# Mutating a minibinder against an acetyltransferase

The binder covers a patch of short strands and loops on an acetyltransferase, with a target helix at one edge. The patch mixes hydrophobic side chains with charged groups and exposed backbone.

Target sequence: MRNINKQRVANINPLWSMYRHVNRFKVLKQTIVIEICRYLPSLKLKRWMYRHLLKMTVGEHTAFAYKVVPDIMYPEYIYIGHNSIVGYNTVLLTHEFLVDEFRTGKICIGNNTMIGANVTILPGVTIGSNVKVGAGCIVTKDIPNNALAYGNPLQIVRQRDK

Starting binder, 86 residues: SSEELREFVKEFRAGASLSDGEKVEFMMLMVRVAMGEKLSPEEREELIRLFRKMAPGSKHKPAARAVEEAIRNGDKKTARAFLQEF

Predicted complex (target, then binder):
Amino acid sequence: MRNINKQRVANINPLWSMYRHVNRFKVLKQTIVIEICRYLPSLKLKRWMYRHLLKMTVGEHTAFAYKVVPDIMYPEYIYIGHNSIVGYNTVLLTHEFLVDEFRTGKICIGNNTMIGANVTILPGVTIGSNVKVGAGCIVTKDIPNNALAYGNPLQIVRQRDK
Amino acid sequence: SSEELREFVKEFRAGASLSDGEKVEFMMLMVRVAMGEKLSPEEREELIRLFRKMAPGSKHKPAARAVEEAIRNGDKKTARAFLQEF
Repeated sequence: MRNINKQRVANINPLWSMYRHVNRFKVLKQTIVIEICRYLPSLKLKRWMYRHLLKMTVGEHTAFAYKVVPDIMYPEYIYIGHNSIVGYNTVLLTHEFLVDEFRTGKICIGNNTMIGANVTILPGVTIGSNVKVGAGCIVTKDIPNNALAYGNPLQIVRQRDK
Repeated sequence: SSEELREFVKEFRAGASLSDGEKVEFMMLMVRVAMGEKLSPEEREELIRLFRKMAPGSKHKPAARAVEEAIRNGDKKTARAFLQEF
């Protein structure tokens, strides 16, 4: 289960009224920053821009690979601890537009966690510390500490090597 | 007292002195309370410590006491309301 806030809408999908939920100039600024950052080679500068221009909470030594896409509406809902890795082309979603519903939710990722390439993390998901998330996963639910997550549908295995 | 909570959370964020690592720990513990999980006594005291570090003093006592009490009692409704504003 994901920790999300839901808002039902009646007749017209909520994307047509997105600027009732967020300032259009905020979204423009954030989109530009995200596009610049996805190709920046400097891990330090990228972390600084995410923290200060997107208001993300990012611990020390957490690194973002190329082409990472934080949420364009609410990147400030993203919390990532220390010494974690977000792999290439991974998408961190803190909102969802459905035909009849608008959803928001925070993403929390712990310390020393590796998020593989091409992962999609849905709004309201908490991923613990010392987790490995395999490439290509859609993370649809919380992942406890010390777990391995892989596959679609998502499979979660606690850290027991024997 | 939705508006009281909203004003408290706004002041709470503005006065925050937690490092980013501490903010993540705070969020992860608060999410667990909001989802109805029982925190260990040690985890509960750490969450209260972090909460008080973010909101020192008596500036918004009624709302701050309500959130602390929600943490102690596992009141998931109040924890969810706090997170929606935070």

The binder's second helix supplies most of the starting contacts, and its fifth also reaches the target. All structures and binding outcomes here are computed, not measured. Each trial mutates the baseline, the best design up to that point.

## Met28 to Arg, Phe86 to Val

What happens when Met28 becomes Arg and Phe86 becomes Val?

The design ranks far worse, with no reliable binding pose. In the baseline, Met28 lies against the target's Cys108, Gly110, Thr126 and Gly128, while terminal Phe86 only grazes the target. A charge may fit poorly in that mostly nonpolar spot, though neither mutation is tested alone.

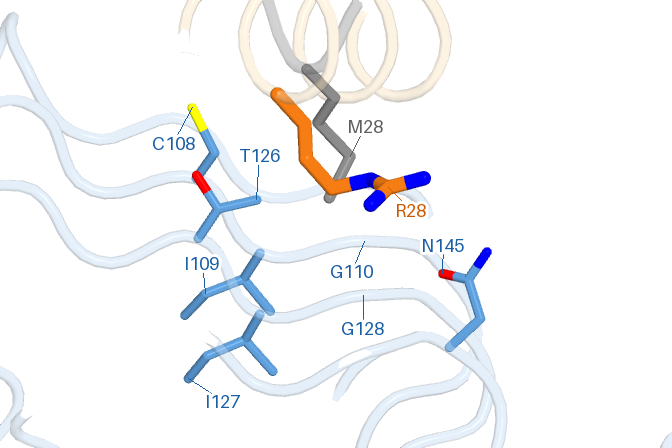
Met28 to Arg near the target's Cys108 and Thr126, with the old side chain gray, the new one orange and target residues blue. Only one of the repeated predictions is pictured each time, with dashes for its possible hydrogen bonds; the description keeps to bonds found in a majority of the models.

## Val24 to Pro, Arg80 to Met

How does the binder fare with Pro for Val24 and Met for Arg80?

The predicted loss is large, and the pose becomes uncertain. Val24 normally rests on the target's Tyr79, Ile80 and Gly81, whereas Arg80 hardly reaches target Asn3. Proline lacks the backbone NH that helices rely on, making it the likelier cause.

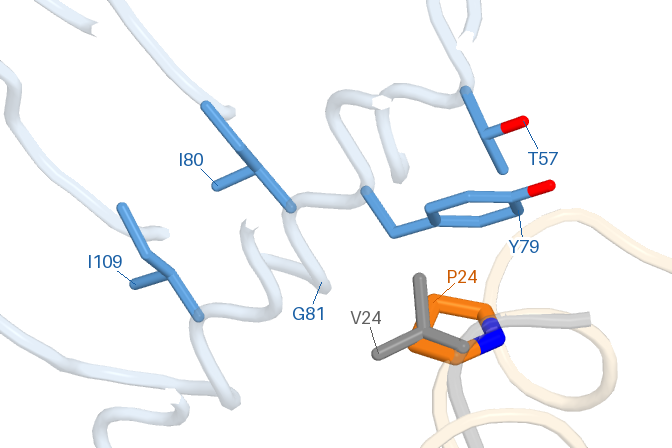
Val24 to Pro, overlaid on the earlier pose, near target Tyr79, Ile80 and Gly81.

## Arg80 to Leu, Phe86 to Ile

What about changing Arg80 to Leu and Phe86 to Ile?

This pair ranks lower. Leu80 brushes target Asn3 as Arg did, and Ile86 keeps a faint contact with target Lys106 but not Tyr79. Such marginal differences explain little.

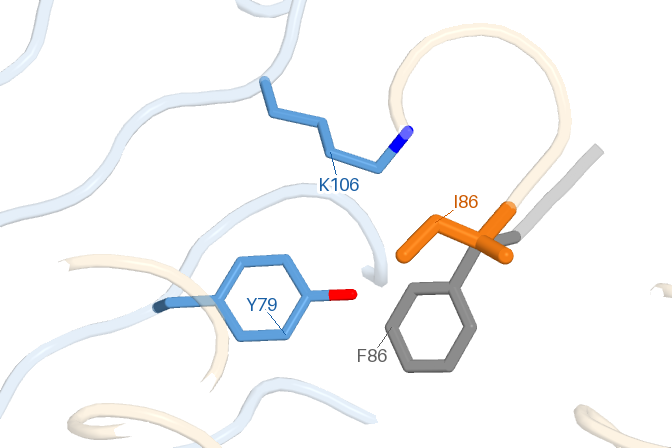
Phe86 to Ile beside target Tyr79 and Lys106.

## Val31 to Lys

What does Lys do in place of Val31 on the second helix?

Predicted affinity increases, and this becomes the baseline. Valine only skims the target's Asn3 and Thr126. Lysine hydrogen-bonds to Thr126 and the backbone of Lys106 and Gly124, probably because its long side chain brings an amino group to oxygens that can accept those bonds. The binder's Met28 and Gln84 also gain contacts with target Ile109 and Asn5, respectively.

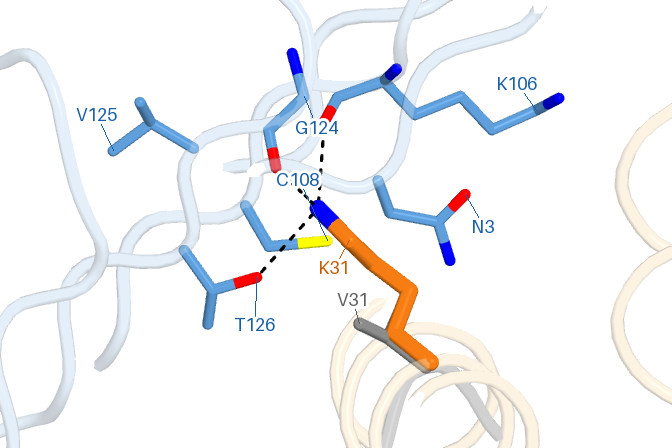
Val31 to Lys among target Lys106, Gly124 and Thr126.

## Val9 to Ala

What follows from changing Val9 to Ala in the first helix?

The design ranks worse, although neither residue makes a lasting target contact. Binder Lys31 trades its bond to Lys106 for a salt bridge with target Asp142, and binder Met35 and Gln84 lose interactions. The smaller side chain may disturb the binder's own packing.

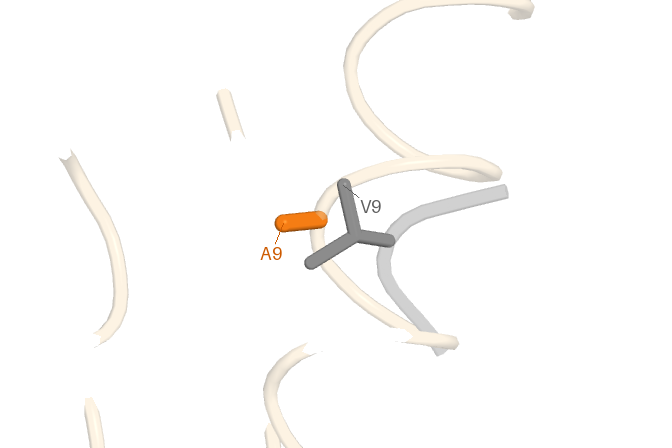
Val9 to Ala, with no target residue close enough to draw.

## Lys23 to Arg

Does it matter whether position 23 holds Lys or Arg?

The ranking is essentially unchanged, so Lys stays. Both long, positive side chains lean on target Thr57.

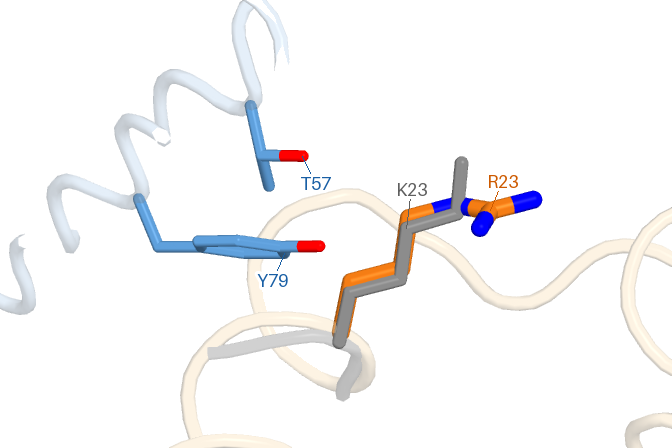
Lys23 to Arg near target Thr57 and Tyr79.

## Asp20 to Tyr, Met28 to Val

How do Asp20 to Tyr and Met28 to Val work together?

They bring a predicted loss. Tyr20 still contacts the target's Arg51, Thr57 and Val58, but lacks aspartate's salt bridge to Arg51 and hydrogen bond to the Val58 backbone. The shorter Val28 keeps target Cys108 while losing Ile109 and Thr126. Either could account for the drop.

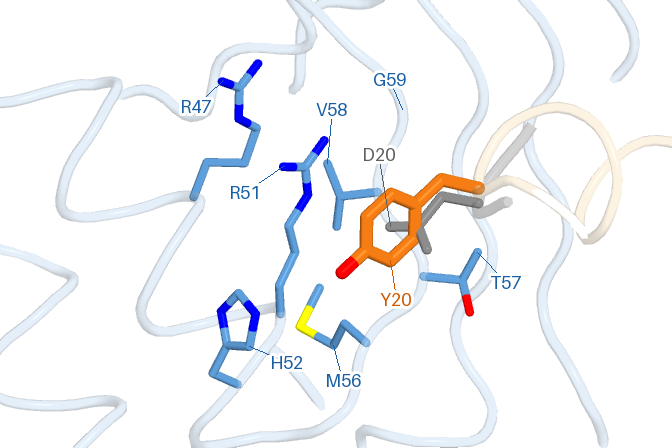
Asp20 to Tyr near target Arg51, Thr57 and Val58.

## Val24 to Ile, Leu83 to Met

What if Val24 becomes Ile and Leu83 becomes Met?

Predicted affinity decreases sharply. Ile24 touches target Thr57 instead of Tyr79. Met83, on the fifth helix, loses the backbone hydrogen bond to target Lys106, and binder Lys31 also lets go of that residue. These modest changes in shape may shift how the helices sit.

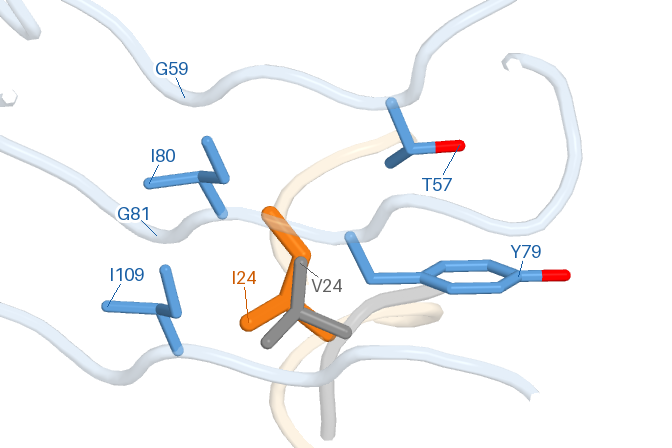
Val24 to Ile near target Thr57, Tyr79 and Ile80.

## Asp20 to Asn, Lys31 to Val

Where do Asp20 to Asn and Lys31 to Val leave the design?

It ranks far lower. Neutral Asn20 touches target Arg51 without a salt bridge, and Val31 meets target Thr126 without any of lysine's hydrogen bonds. Undoing the earlier gain at 31 probably contributes, but the share due to Asn20 is unknown.

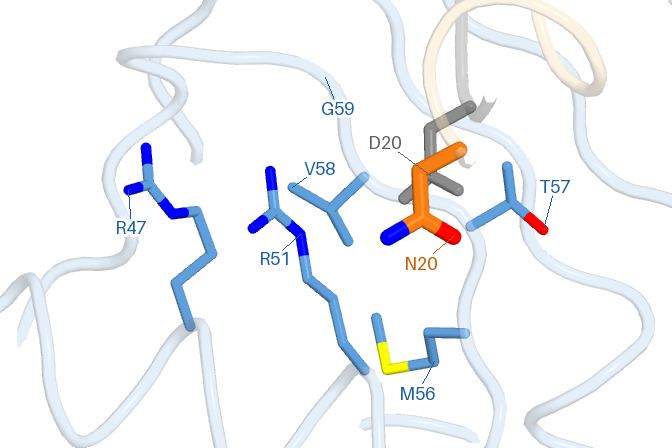
Asp20 to Asn near target Arg51 and Val58.

## Lys23 to Val, Leu83 to Ala

What comes of shortening Lys23 to Val and Leu83 to Ala?

The result is a large predicted loss. Val23 keeps target Thr57 and adds Tyr79, but Ala83 has no persistent contact, and binder Lys31 again loses its bond to target Lys106. Leucine's shape may help position the backbone here, although both trials at 83 include a second mutation.

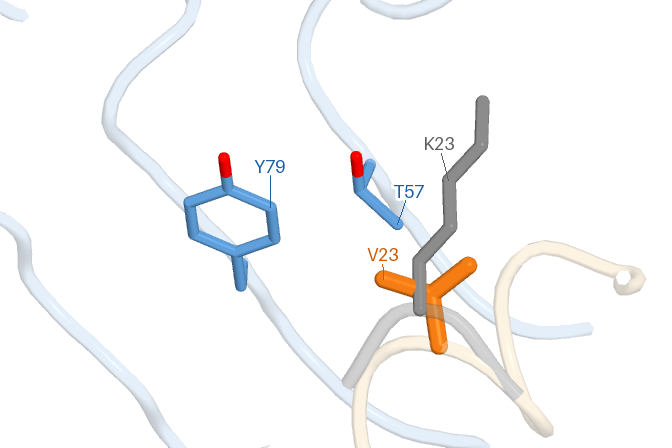
Lys23 to Val beside target Thr57 and Tyr79.

## Asp20 to Ala, Phe26 to Arg

What is the effect of Asp20 to Ala with Phe26 to Arg?

The design ranks worse. Ala20 gives up the polar bonds and only grazes the target's Thr57, Val58 and Gly59. Position 26 has no lasting target contact either way, so any harm from Arg there is probably indirect.

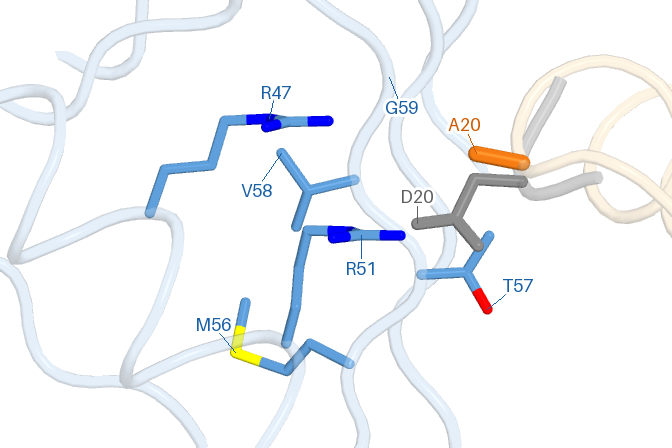
Asp20 to Ala near target Thr57, Val58 and Gly59.

## Asp20 to Leu, Met35 to Gln

How does Asp20 to Leu combine with Met35 to Gln?

Predicted affinity holds about level, and the baseline stays. Leu20 lies against target Arg51 and Gly59 with no salt bridge. Met35 rests on the target's Met1 and Asn3, while Gln35 keeps Asn3 and hydrogen-bonds to Asp142 and the Met1 backbone. A gain at one site may offset a loss at the other.

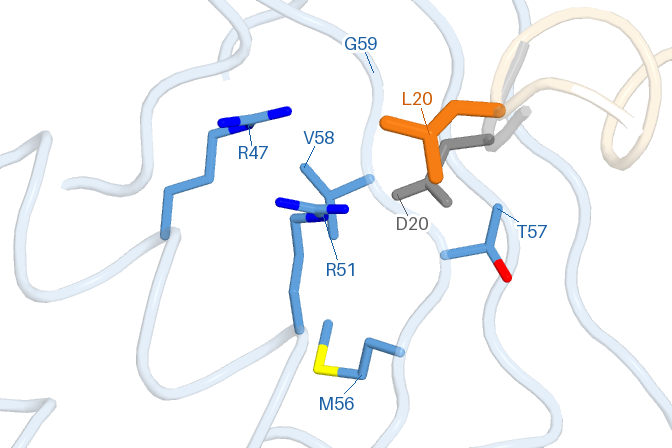
Asp20 to Leu near target Arg51 and Gly59.

## Asp20 to Thr, Met35 to Lys

And if Asp20 becomes Thr while Met35 becomes Lys?

The design ranks better, and both mutations enter the baseline. Thr20 hydrogen-bonds to target Arg51 and touches Val58. Lys35 keeps the Asn3 contact and forms a salt bridge with target Asp142, which methionine cannot do. Binder Lys31 adds a bond to the backbone of target Val125. The new charge pair is a plausible source of the gain, though this trial cannot separate the two mutations.

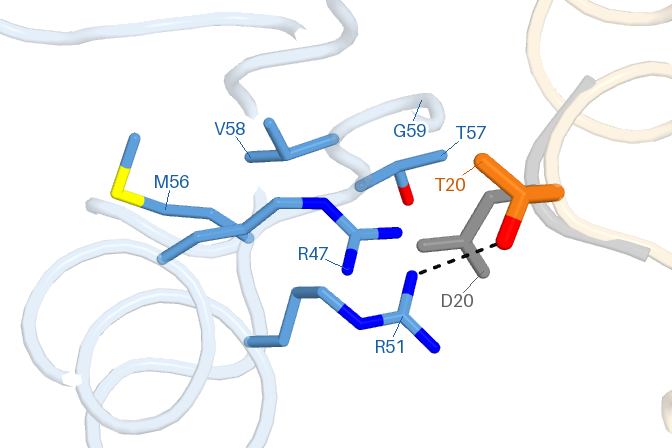
Asp20 to Thr near target Arg51 and Val58.

## Gln84 to Ile

What changes when Gln84, on the fifth helix, becomes Ile?

The ranking barely moves, and Gln is kept. Either side chain sits against target Asn5, suggesting that this contact does not require a polar group. Binder Arg80 gains a bond to the backbone of target Ile4, with no clear benefit.

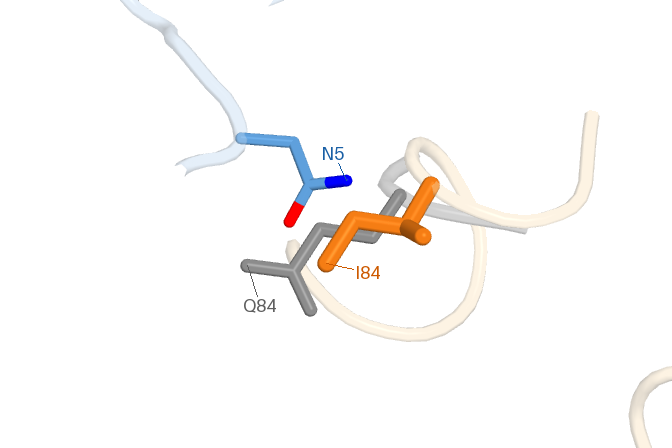
Gln84 to Ile beside target Asn5.

## Met27 to Gln

How does Gln compare with Met27 in the second helix?

It ranks far worse, and no dependable pose emerges. Met27 nestles against the target's Tyr79, Lys106 and Cys108. Glutamine is similar in length but polar, so the site probably needs a hydrophobic side chain.

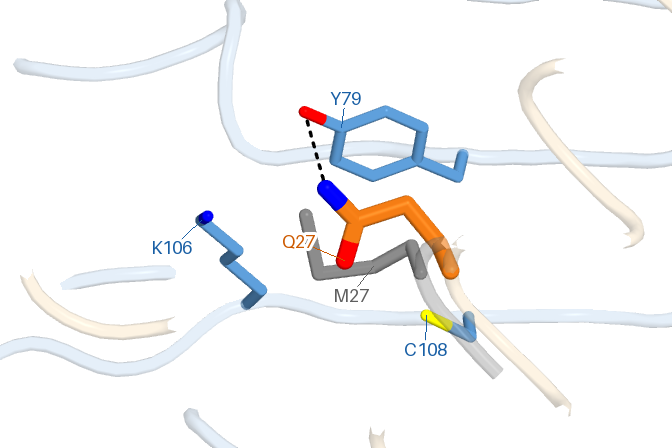
Met27 to Gln among target Tyr79, Lys106 and Cys108.

## Thr20 to Asp, Lys23 to Arg

What happens with Thr20 back to Asp and Lys23 to Arg?

There is no clear predicted gain or loss, so the baseline stands. Asp20 restores its bonds to target Arg51 and Val58, and Arg23 touches target Thr57 and Tyr79 as Lys does. Since Arg23 alone made little difference earlier, Asp and Thr seem comparable, which points to Lys35 as the more useful half of the Thr20 and Lys35 pair.

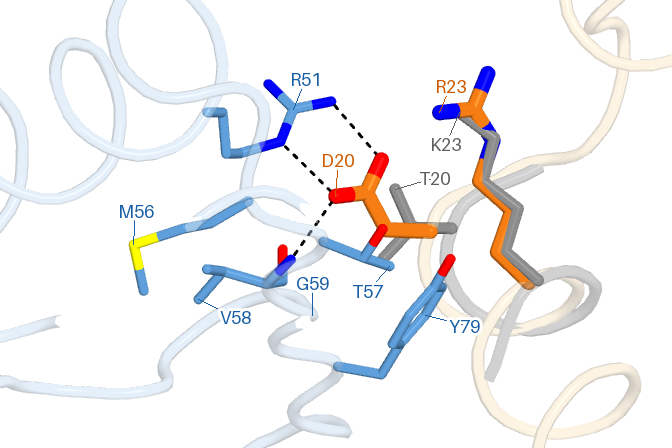
Thr20 to Asp and Lys23 to Arg near target Arg51, Thr57 and Tyr79.

## Lys31 to Trp

What does Trp do in place of Lys31?

Predicted affinity decreases steeply. Trp31 contacts the target's Arg2 and Asn3 and hydrogen-bonds to Thr126 and Asp142, but loses the backbone bonds to Lys106, Gly124 and Val125. A rigid ring with one donor apparently cannot replace lysine's flexible, charged tip.

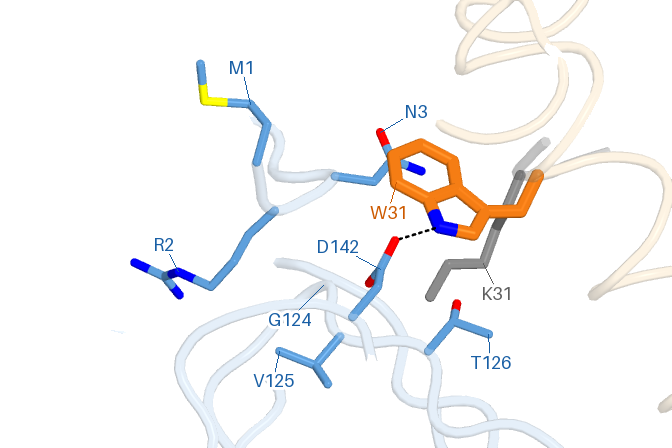
Lys31 to Trp near target Asn3, Thr126 and Asp142.

## Val24 to Tyr

How does the design respond to Val24 to Tyr?

It ranks much lower. Tyr24 keeps the target's Tyr79 and Gly81 and adds Ile80, Ile109 and Gly110, but binder Met28 and Lys31 both lose contacts. The large ring may displace the helix, costing more than its extra contacts provide.

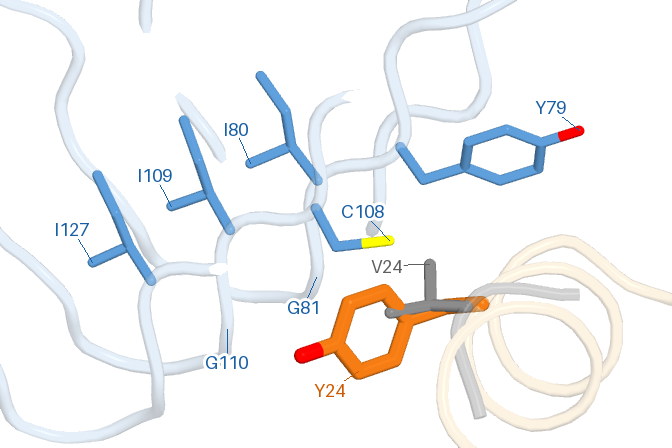
Val24 to Tyr near target Tyr79, Gly81 and Ile109.

## What this target wants from a binder

The best design carries Asp20 to Thr, Val31 to Lys and Met35 to Lys. It ranks far higher than the start, with a confidently predicted interface.

Final binder: SSEELREFVKEFRAGASLSTGEKVEFMMLMKRVAKGEKLSPEEREELIRLFRKMAPGSKHKPAARAVEEAIRNGDKKTARAFLQEF

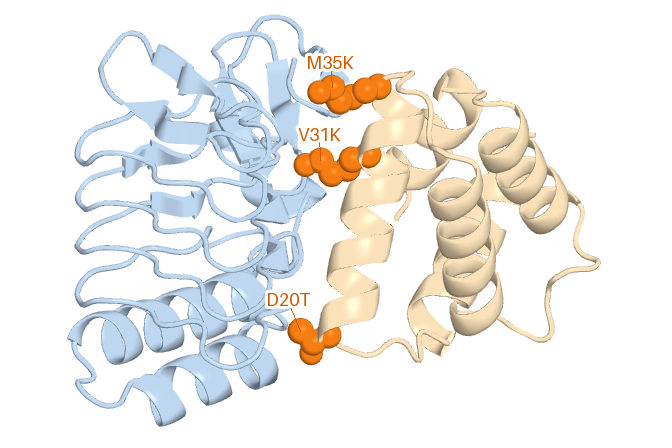
The final complex, with the target pale blue, the binder pale orange and mutated side chains as orange spheres.

The predictions favor a second helix with a hydrophobic center and polar contacts on either side. The center uses compact Val24 against target Tyr79 and Gly81, with Met27 and Met28 around target Cys108. On one side, Lys31 bonds to target Thr126 and nearby backbone, and Lys35 pairs with target Asp142. On the other, Thr or Asp at 20 engages target Arg51, and Lys or Arg serves at 23. On the fifth helix, Leu83 is worth keeping for its backbone bond to target Lys106, while 84 accepts Gln or Ile.

The single mutations argue against a bulky ring at 24 or 31, a polar side chain at 27, and trimming Val9, even though it lies outside the interface. Paired mutations also cast doubt on Pro or Ile at 24, Arg or Val at 28, and replacing Leu83.